# Editing a nanobody against a Methanobrevibacter MarR family protein

The target, a MarR family protein from Methanobrevibacter: MIEIKLKRKTNGEKIIKELEAIYGTKQRLERIVERNPKDAKAYYDLDDWNYYKDHLDEEVTEEDVLIRDKFLFDKGEIDILNSIKENNPKNLTELAKLVDKNISNILSTIDKLEKEGLIKIEEGNKNSKIPILTYDAIEIAI

The starting nanobody: EVQLVESGGGLVQAGGSLRLSCVASGIILENYSIAWYRQPPGNERDWVATIYRDVTRYADSVKGRFTVSRDNAKNTLYLQMNSLEPEDTATYYCWDEKRNIWGQGTLVTVSS

Structure prediction before any mutation:
């Protein structure tokens, strides 16, 4: 079994901006918490918001661990991750061009990377889909 | 592969107690929103409880009777069910919200 550690250095300011991207405003998140009794993550995120709004400079290291019996990444997946990091593509069509592939050929890879938690997809202008890395570093223990 | 496996179901008399387990592989449970759902015979799945890190949430029908806990060392989620009623009869599932992955379920039957 292989441990794949996804590591990210962040801080209170970035955490707040990420919460704003997910929920819009703290007031909207408060309403989500009130209306969705089953959403434990929303409750946790509201506590994070209340804390980090007053601790913007506090440094935080975030880590997740995936346990697999094989490597997750082939060359195509690595190329996509590197291109997102280096070029900040504005949409999936631009990303496909950057890695010299048809958009249809990368969609399954994008889906896999998103499900594994390595990227997230945000809505941009005109309903474009913006791929964003979720972690700074990937460490593999053999 | 991410997998969730429930166990601990069985037949119990009303007023009794039972503890269900959900063992995870492929992920660390503490980092994800994981829920217990139940499906009574012939009905839809109903939400029971959710845990994310140190936050737990419960459906009104089970508050005070059911408790969710997590053993991080065993990567296992527990559902302690006390004061069981016949209406608690169902197949109980754990669910990884992020990946939309369900376990196979464990049957709980509460008799009068």
């Amino acid at each position: 079994m292989i441990e794949i550690k996804l590591k990210r250095k962040t801080n209170g300011e970035k955490i707040i901006k990420e919460l704003e991207a997910i929920y819009g405003t703290k007031q909207r998140l408060e309403r989500i918490v009130e209306r969705n009794p089953k959403d434990a993550k929303a409750y946790y995120d509201l506590d994070d918001w209340n804390y980090y709004k007053d601790h913007l400079d506090e440094e935080v290291t975030e880590e997740d661990v995936l346990i697999r019996d094989k490597f997750l990444f082939d060359k195509g997946e690595i190329d996509i991750l590197n291109s997102i990091k280096e070029n900040n593509p504005k949409n999936l069509t631009e990303l496909a061009k950057l890695v010299d592939k048809n958009i249809s050929n990368i969609l399954s890879t994008i889906d896999k990377l998103e499900k594994e938690g390595l990227i997230k997809i945000e809505e941009g202008n005109k309903n474009s889909k913006i791929p964003i890395l979720t972690y700074d570093a990937i460490e593999i223990a053999i | 592969e991410v997998q969730l496996v429930e166990s601990g179901g069985g037949l119990v008399q009303a007023g009794g107690s039972l503890r269900l387990s959900c063992v995870a592989s492929g992920i660390i449970l503490e980092n994800y929103s994981i829920a217990w759902y139940r499906q009574p015979p012939g009905n839809e799945r109903d939400w029971v409880a959710t845990i994310y890190r140190d936050v737990t949430r419960y459906a009104d029908s089970v508050k005070g009777r059911f408790t969710v806990s997590r053993d991080n060392a065993k990567n296992t989620l527990y559902l302690q069910m006390n004061s069981l009623e016949p209406e608690d009869t169902a197949t109980y599932y754990c669910w990884d919200e992020k990946r939309n992955i369900w376990g196979q379920g464990t049957l709980v039957t509460v008799s009068s």

Numbering runs sequentially along each chain and follows no antibody scheme. The structures are computed, as is every verdict on whether an edit strengthens, weakens or maintains binding; nothing is measured.

The starting site has two parts. In one, the nanobody's CDR2 covers a helix: T50, Y52, R53, V55 and R57 spread over target A40, K41, Y43 and Y44. Binder T50 and R57 also hydrogen bond to the backbone of target K38 and P37, respectively, in a loop that rests against framework W47.

In the other, CDR1 meets a strand. Binder G26 makes backbone hydrogen bonds with target I67 and R68, binder I28 lies against target V65, and binder N31 and Y32 hydrogen bond to target D64.

Each mutant is made from, and compared with, the best design so far, which we call the baseline.

## R53L

Replacing R53 in CDR2 with leucine gives a predicted loss. The arginine lies against target Y44, whereas the mutant cannot be placed reliably on the target. Leucine is shorter and lacks the flat, charged guanidinium group that often pairs well with aromatic rings, which may be what it is missing here.

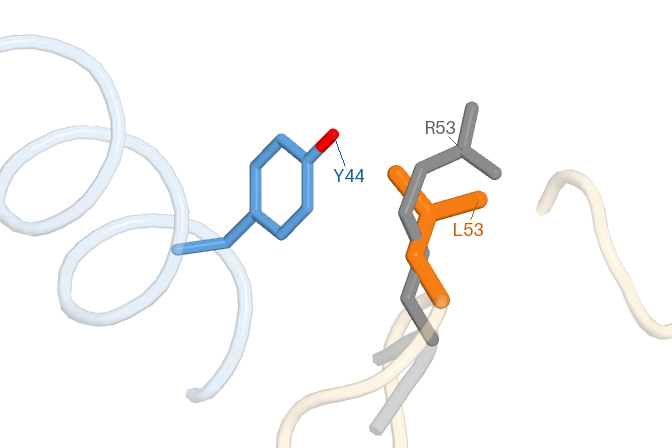
R53L beside target Y44, with the old side chain in gray, the new one in orange and target residues in blue. Each close-up shows one of several predicted models, with close polar atoms joined by dashes; the discussion ignores those that don't recur across predictions.

## S33T

S33T in CDR1 is predicted to be tolerated, with no real change, so the baseline keeps serine. Both side chains only graze target K41, and threonine's extra methyl seems to add little. Binder E97 is no longer close to the similarly charged target D39, but that relief brings no evident benefit.

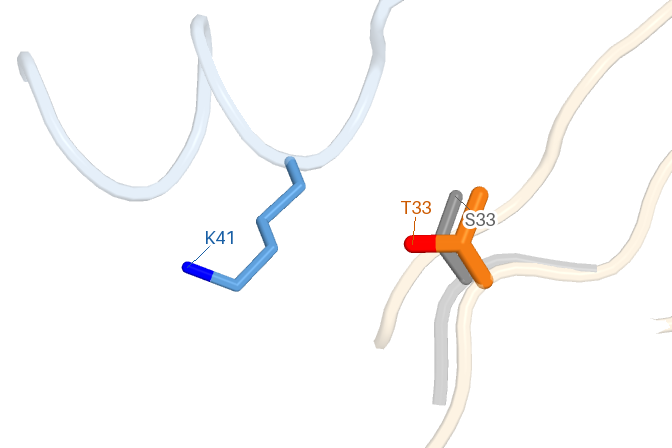
S33T shown with target K41.

## R99A

With R99A in CDR3, predicted affinity is about the same, and the baseline stands. Arginine makes only glancing contact with target L66 and E116, and alanine has no consistent partner. The hydrogen bonds from binder G26 to target R68 and from binder Y32 to target D64 also disappear, suggesting that this pose depends little on them or on the arginine.

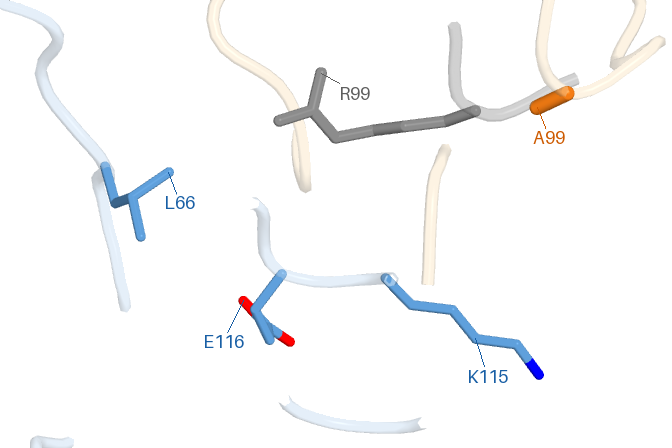
R99A shown with target L66, K115 and E116.

## R53Y

Predicted affinity is lower when binder R53 becomes tyrosine. In place of the arginine's contact with target Y44, there is no dependable binding geometry to inspect. Since neither an aliphatic nor an aromatic replacement serves, arginine's reach or charge probably matters more than bulk alone, and R53 stays.

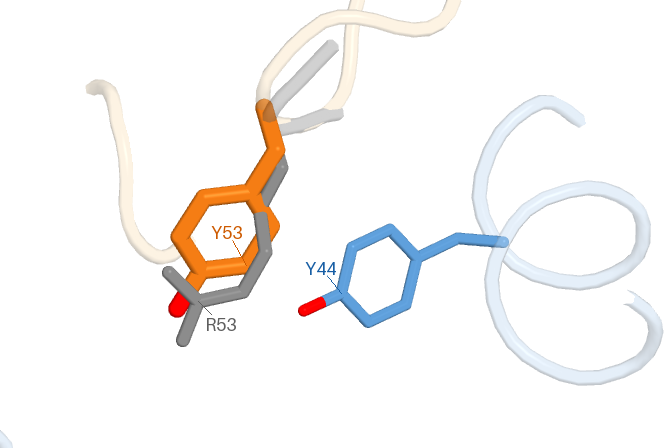
R53Y shown with target Y44.

## K98L

K98L in CDR3 brings a predicted gain and becomes the baseline. Lysine only brushes target G117, while leucine, in a shifted pose, settles against target I121 and E123. A nonpolar side chain is cheaper to bury than a charged one, which could favor this closer approach.

CDR1 changes partners too. Binder I28 moves from target V65 to G117, and binder Y32 now hydrogen bonds to target E114 and the backbone of target I121. The bonds from binder G26 to target R68 and binder N31 to target D64 are lost, so the gain may reflect the whole rearrangement.

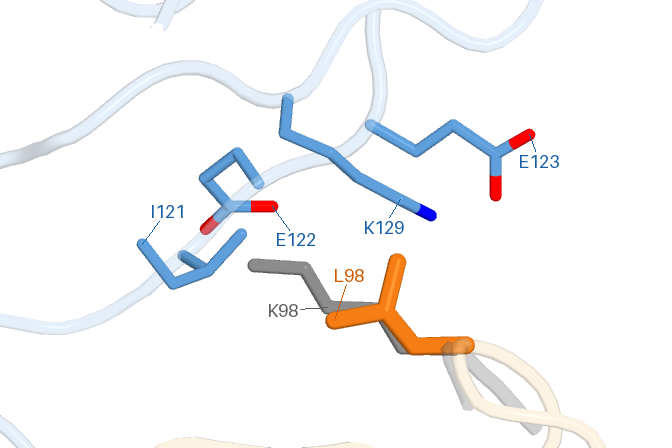
K98L with target I121, E122, E123 and K129, the old binder superimposed on the new pose.

## N31D

The CDR1 mutant N31D is much less likely to bind, by the model, and is dropped. Baseline N31 rests against target K120, but the aspartate mutant has no convincing placement. One might expect an acid to suit a neighboring lysine, so that contact does not explain the result. The cost of stripping water from a carboxylate is one possibility.

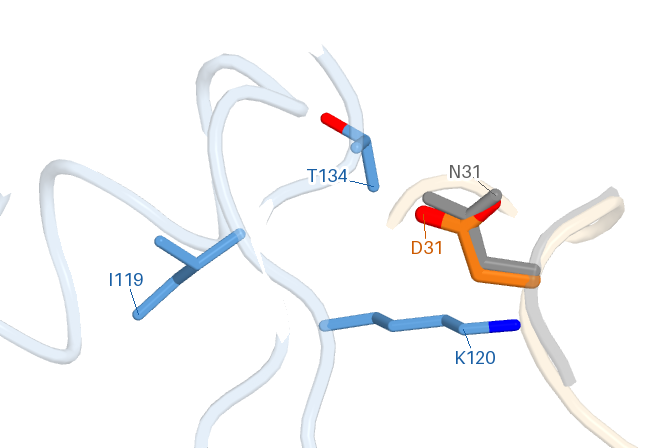
N31D with target I119, K120 and T134, the mutant overlaid on the earlier design's pose.

## Y32Q

Changing Y32 in CDR1 to glutamine decreases predicted affinity, so tyrosine remains. It fits against target E114, K120 and I121, hydrogen bonding to E114 and the I121 backbone. Glutamine merely skims target D64.

The nanobody shifts toward the strand: its I28 leaves target G117 for V65 and I67, and its N31 bonds to the backbone of target E63. Binder R99 loses a salt bridge with target E114. Glutamine can form hydrogen bonds, but apparently cannot replace the ring's broad packing surface.

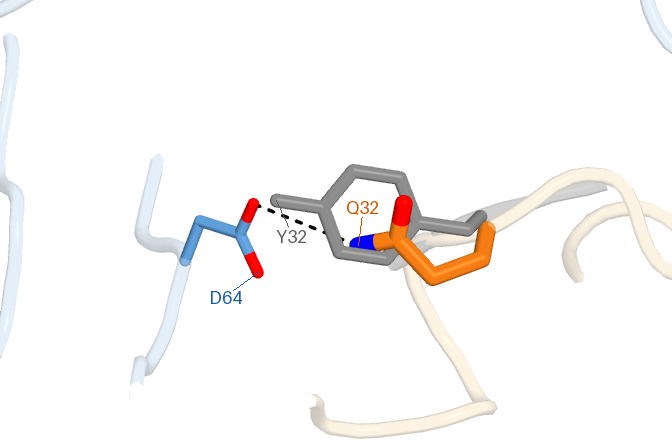
Y32Q with target D64, the old binder superimposed on the new pose.

## I34M

I34M in CDR1 is predicted to be advantageous and joins K98L in the baseline. Neither isoleucine nor methionine makes lasting contact with the target, so the effect looks indirect. The pose changes, bringing binder I27 onto target L66, L72 and F73. Meanwhile binder I28 leaves target G117, and binder Y32 gives up its hydrogen bonds to target E114 and I121.

Flexible, unbranched methionine may let CDR1 sit differently, allowing I27 to cover a hydrophobic patch worth more than the contacts surrendered.

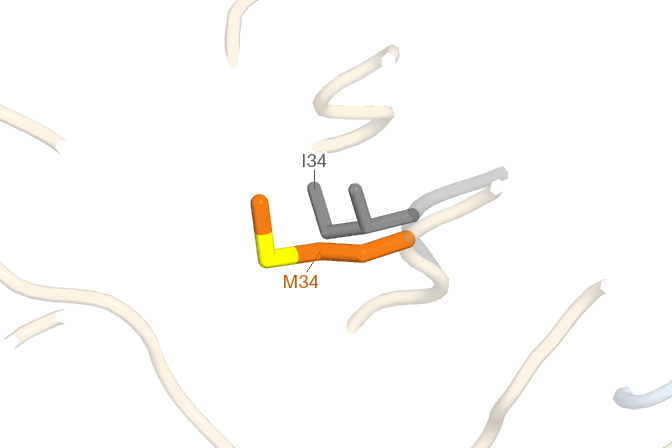
I34M, with the old binder superimposed on the new pose and no target residue near enough to draw.

## S33Q

Glutamine in place of binder S33 produces a predicted loss and is not kept. Serine scarcely reaches target K41, whereas glutamine presses against target D39 and A40 and hydrogen bonds to the backbone of A40 and K41. Binder R53 also gains a salt bridge with target D64.

However, binder I27 loses target F73, and binder E30 loses its packing and backbone hydrogen bond with target D64. The longer side chain seems to gain local contacts at the expense of more useful ones along CDR1.

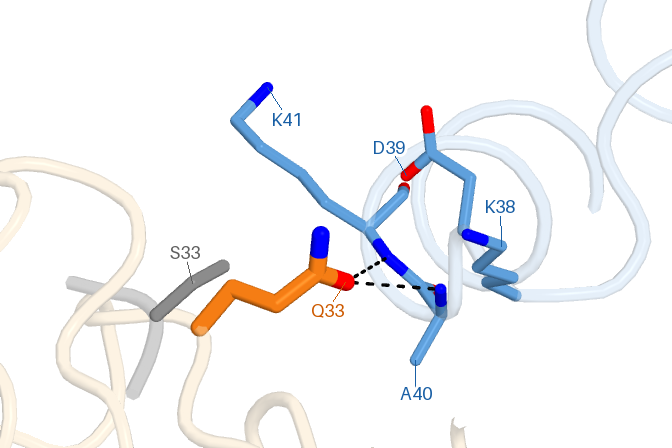
S33Q shown with target K38, D39, A40 and K41.

## Y52S

Predicted affinity decreases sharply with Y52S in CDR2, leaving the baseline unchanged. The tyrosine spans target A40, K41 and Y44, and without it no trustworthy pose emerges. Serine retains a hydroxyl but is far too small to cover that helical face, which points to the ring as an important anchor.

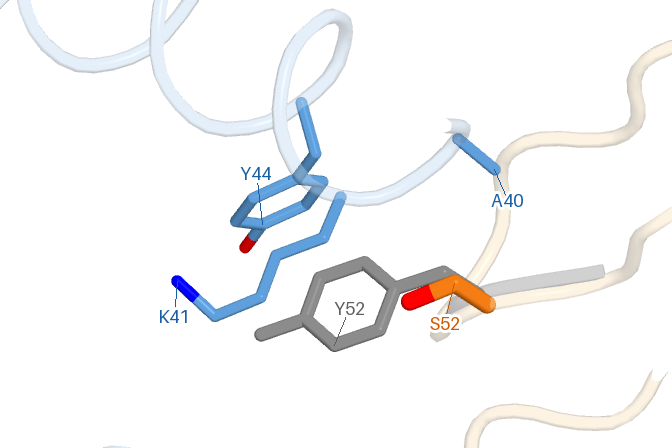
Y52S with target A40, K41 and Y44, the mutant overlaid on the earlier design's pose.

## I51L

I51L in CDR2 is predicted to be severely damaging, so isoleucine stays. Either residue has only marginal contact with target A40, which cannot account for the difference. The pose shifts, though, and binder I27 comes away from target L66, L72 and F73. Moving the side chain's branch point may alter packing within the nanobody enough to disturb a distant part of the interface.

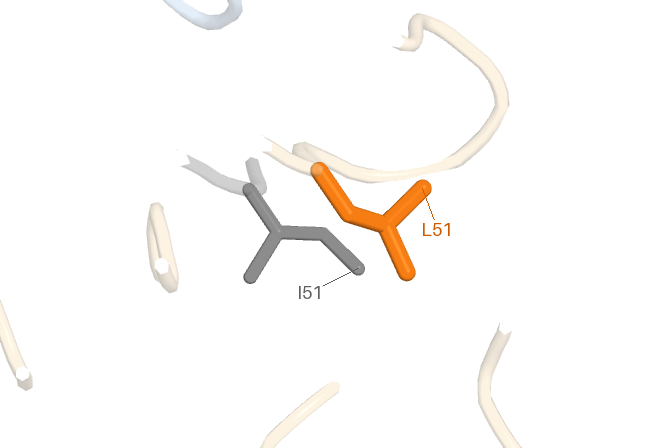
I51L, with no target residue near enough to draw.

## E30R

Predicted affinity is higher with E30R in CDR1, and the edit is carried forward alongside K98L and I34M. Glutamate and arginine both lie against target D64 and hydrogen bond to it through their own backbone, so the contacts alone do not distinguish them.

Charge is the likely explanation. Target E62, E63 and D64 form an acidic stretch, and exchanging a nearby negative charge for a positive one should help even without a new salt bridge.

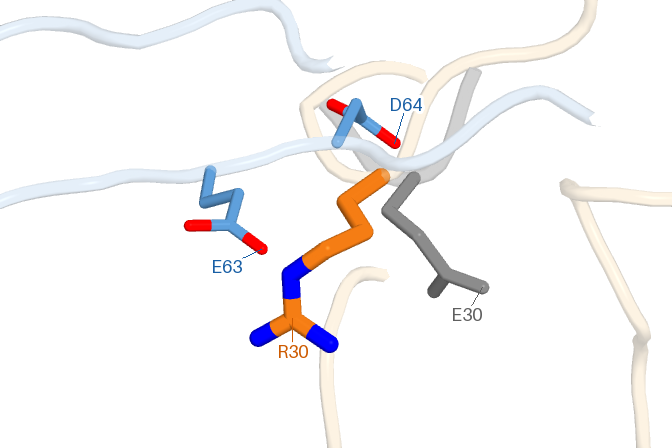
E30R shown with target E63 and D64.

## L29I

L29I in CDR1 causes a large predicted loss and is set aside. Leucine nestles among target D64, G117 and Y135, while isoleucine holds no stable contact. As the pose shifts, binder I27 loses target L66 and L72. Binder R30 trades its backbone hydrogen bond to target D64 for a salt bridge, which evidently does not compensate.

These isomers are similarly hydrophobic, so shape is the probable cause: isoleucine branches closer to the backbone and may not fit the same space.

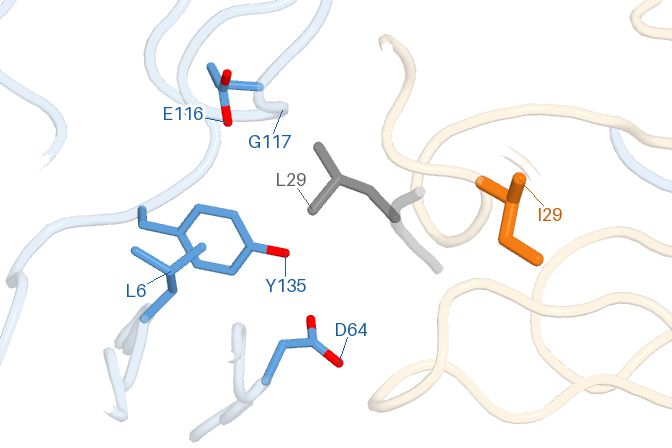
L29I shown with target L6, D64, E116, G117 and Y135.

## L29N

When binder L29 becomes asparagine, predicted affinity is far lower, and the baseline holds. Leucine's contacts with target D64, G117 and Y135 dwindle to a light touch on Y135. Binder I27 loses target L72, binder Y32 loses target G117, and the backbone bond from binder R30 to target D64 breaks. Asparagine branches at the same point as leucine, so a roughly similar outline seems insufficient when the tip is polar.

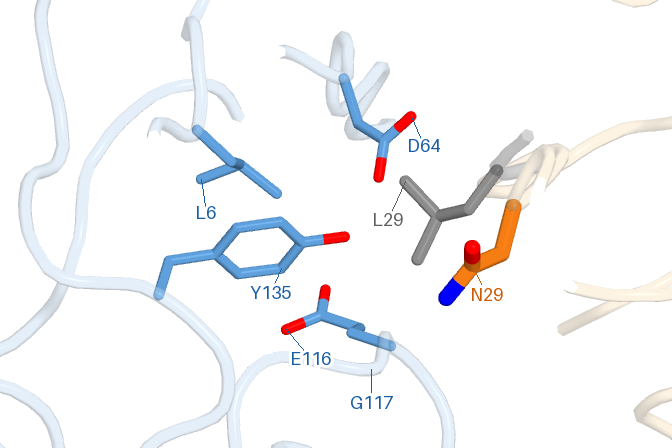
L29N shown with target L6, D64, E116, G117 and Y135.

## L29K

By the model, L29K makes the nanobody much less likely to bind, and leucine is retained. Lysine gives up the packing on target D64, G117 and Y135 and only grazes target V65. Binder I27 and Y32 again lose target L72 and G117, respectively, and binder R53 loses its salt bridge with target E62.

Positive charge is favored next door at binder position 30, but the substitutions at 29 together suggest a need for both leucine's shape and its nonpolar surface.

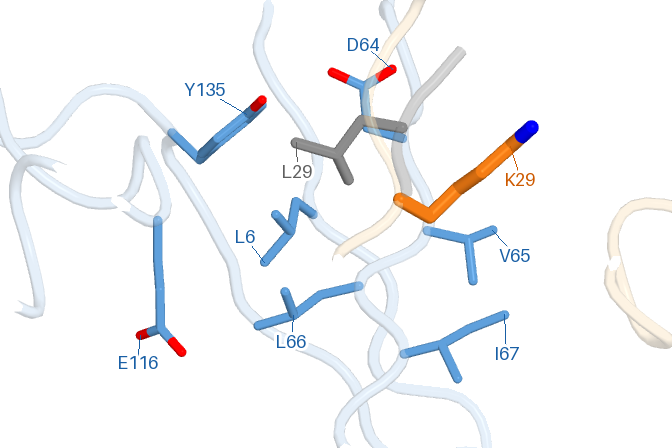
L29K shown with target L6, D64, V65, L66, I67, E116 and Y135.

## Y32L

Y32L in CDR1 gives a steep predicted loss and is not adopted. In this baseline the tyrosine lies on target G117, while leucine finds no persistent partner. The pose moves, putting binder I28 against target L6, D64 and L66, as binder I27 loses target L66 and L72 and binder L29 loses target D64.

Glycine leaves backbone exposed, a good surface for a flat ring. Glutamine also fares worse than tyrosine in an earlier pose, so the ring may supply something that neither polarity nor hydrophobicity alone provides.

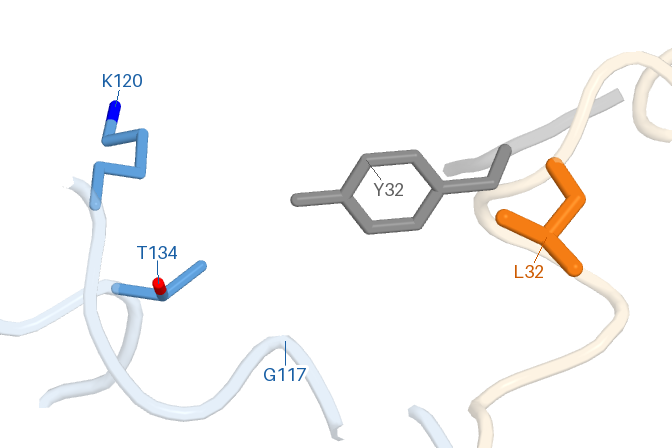
Y32L shown with target G117, K120 and T134.

## The design with E30R, I34M and K98L

The best design overall is: EVQLVESGGGLVQAGGSLRLSCVASGIILRNYSMAWYRQPPGNERDWVATIYRDVTRYADSVKGRFTVSRDNAKNTLYLQMNSLEPEDTATYYCWDELRNIWGQGTLVTVSS

Its predicted affinity is far higher than that of the starting nanobody, although confidence in the modelled interface is only moderate. CDR2 keeps its hold on the helix, while CDR1 presents I27, L29 and R30 to the target. In CDR3, L98 now lies against target K115, E116 and G117, and binder R99 forms a salt bridge with target E116 and a hydrogen bond to the target K115 backbone.

The framework also meets the strand. Binder N72 hydrogen bonds to target D64, binder N75 to target R68, and the backbone of binder A73 to target V65, I67 and R68.

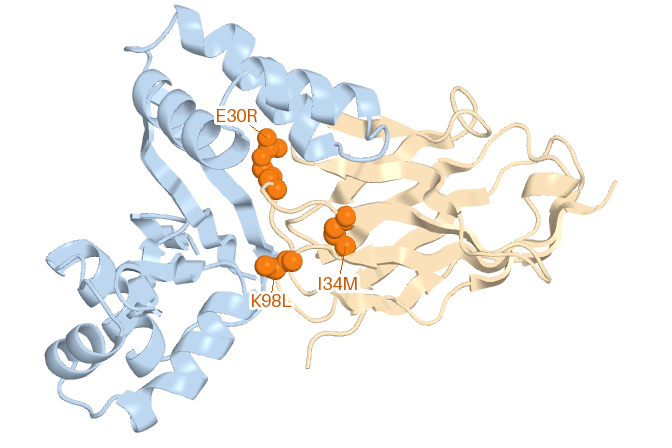
The whole final complex, with the target in pale blue, the binder in pale orange and the side chains changed by E30R, I34M and K98L as orange spheres.

## What this target wants from a binder

On the target helix from A40 to Y44, the predictions favor an aromatic ring at binder position 52 and arginine at 53. Binder W47, T50, V55 and R57 complete that surface, though no edit tests them.

In CDR1, they favor leucine at 29, arginine at 30 beside the acidic strand, and tyrosine at 32. Hydrophobic contact between binder I27 and target L66, L72 and F73 also appears valuable, on indirect evidence. In CDR3, leucine is preferred over lysine at 98, while R99 is tested only in the starting pose.

Supporting positions matter too: the predictions prefer methionine at binder position 34, isoleucine at 51 and a small residue at 33. They argue against removing the rings at 32 or 52 and, in the pose tested, against aspartate at 31. They also warn against treating leucine and isoleucine as interchangeable, or valuing a new contact without checking what the rest of the interface loses.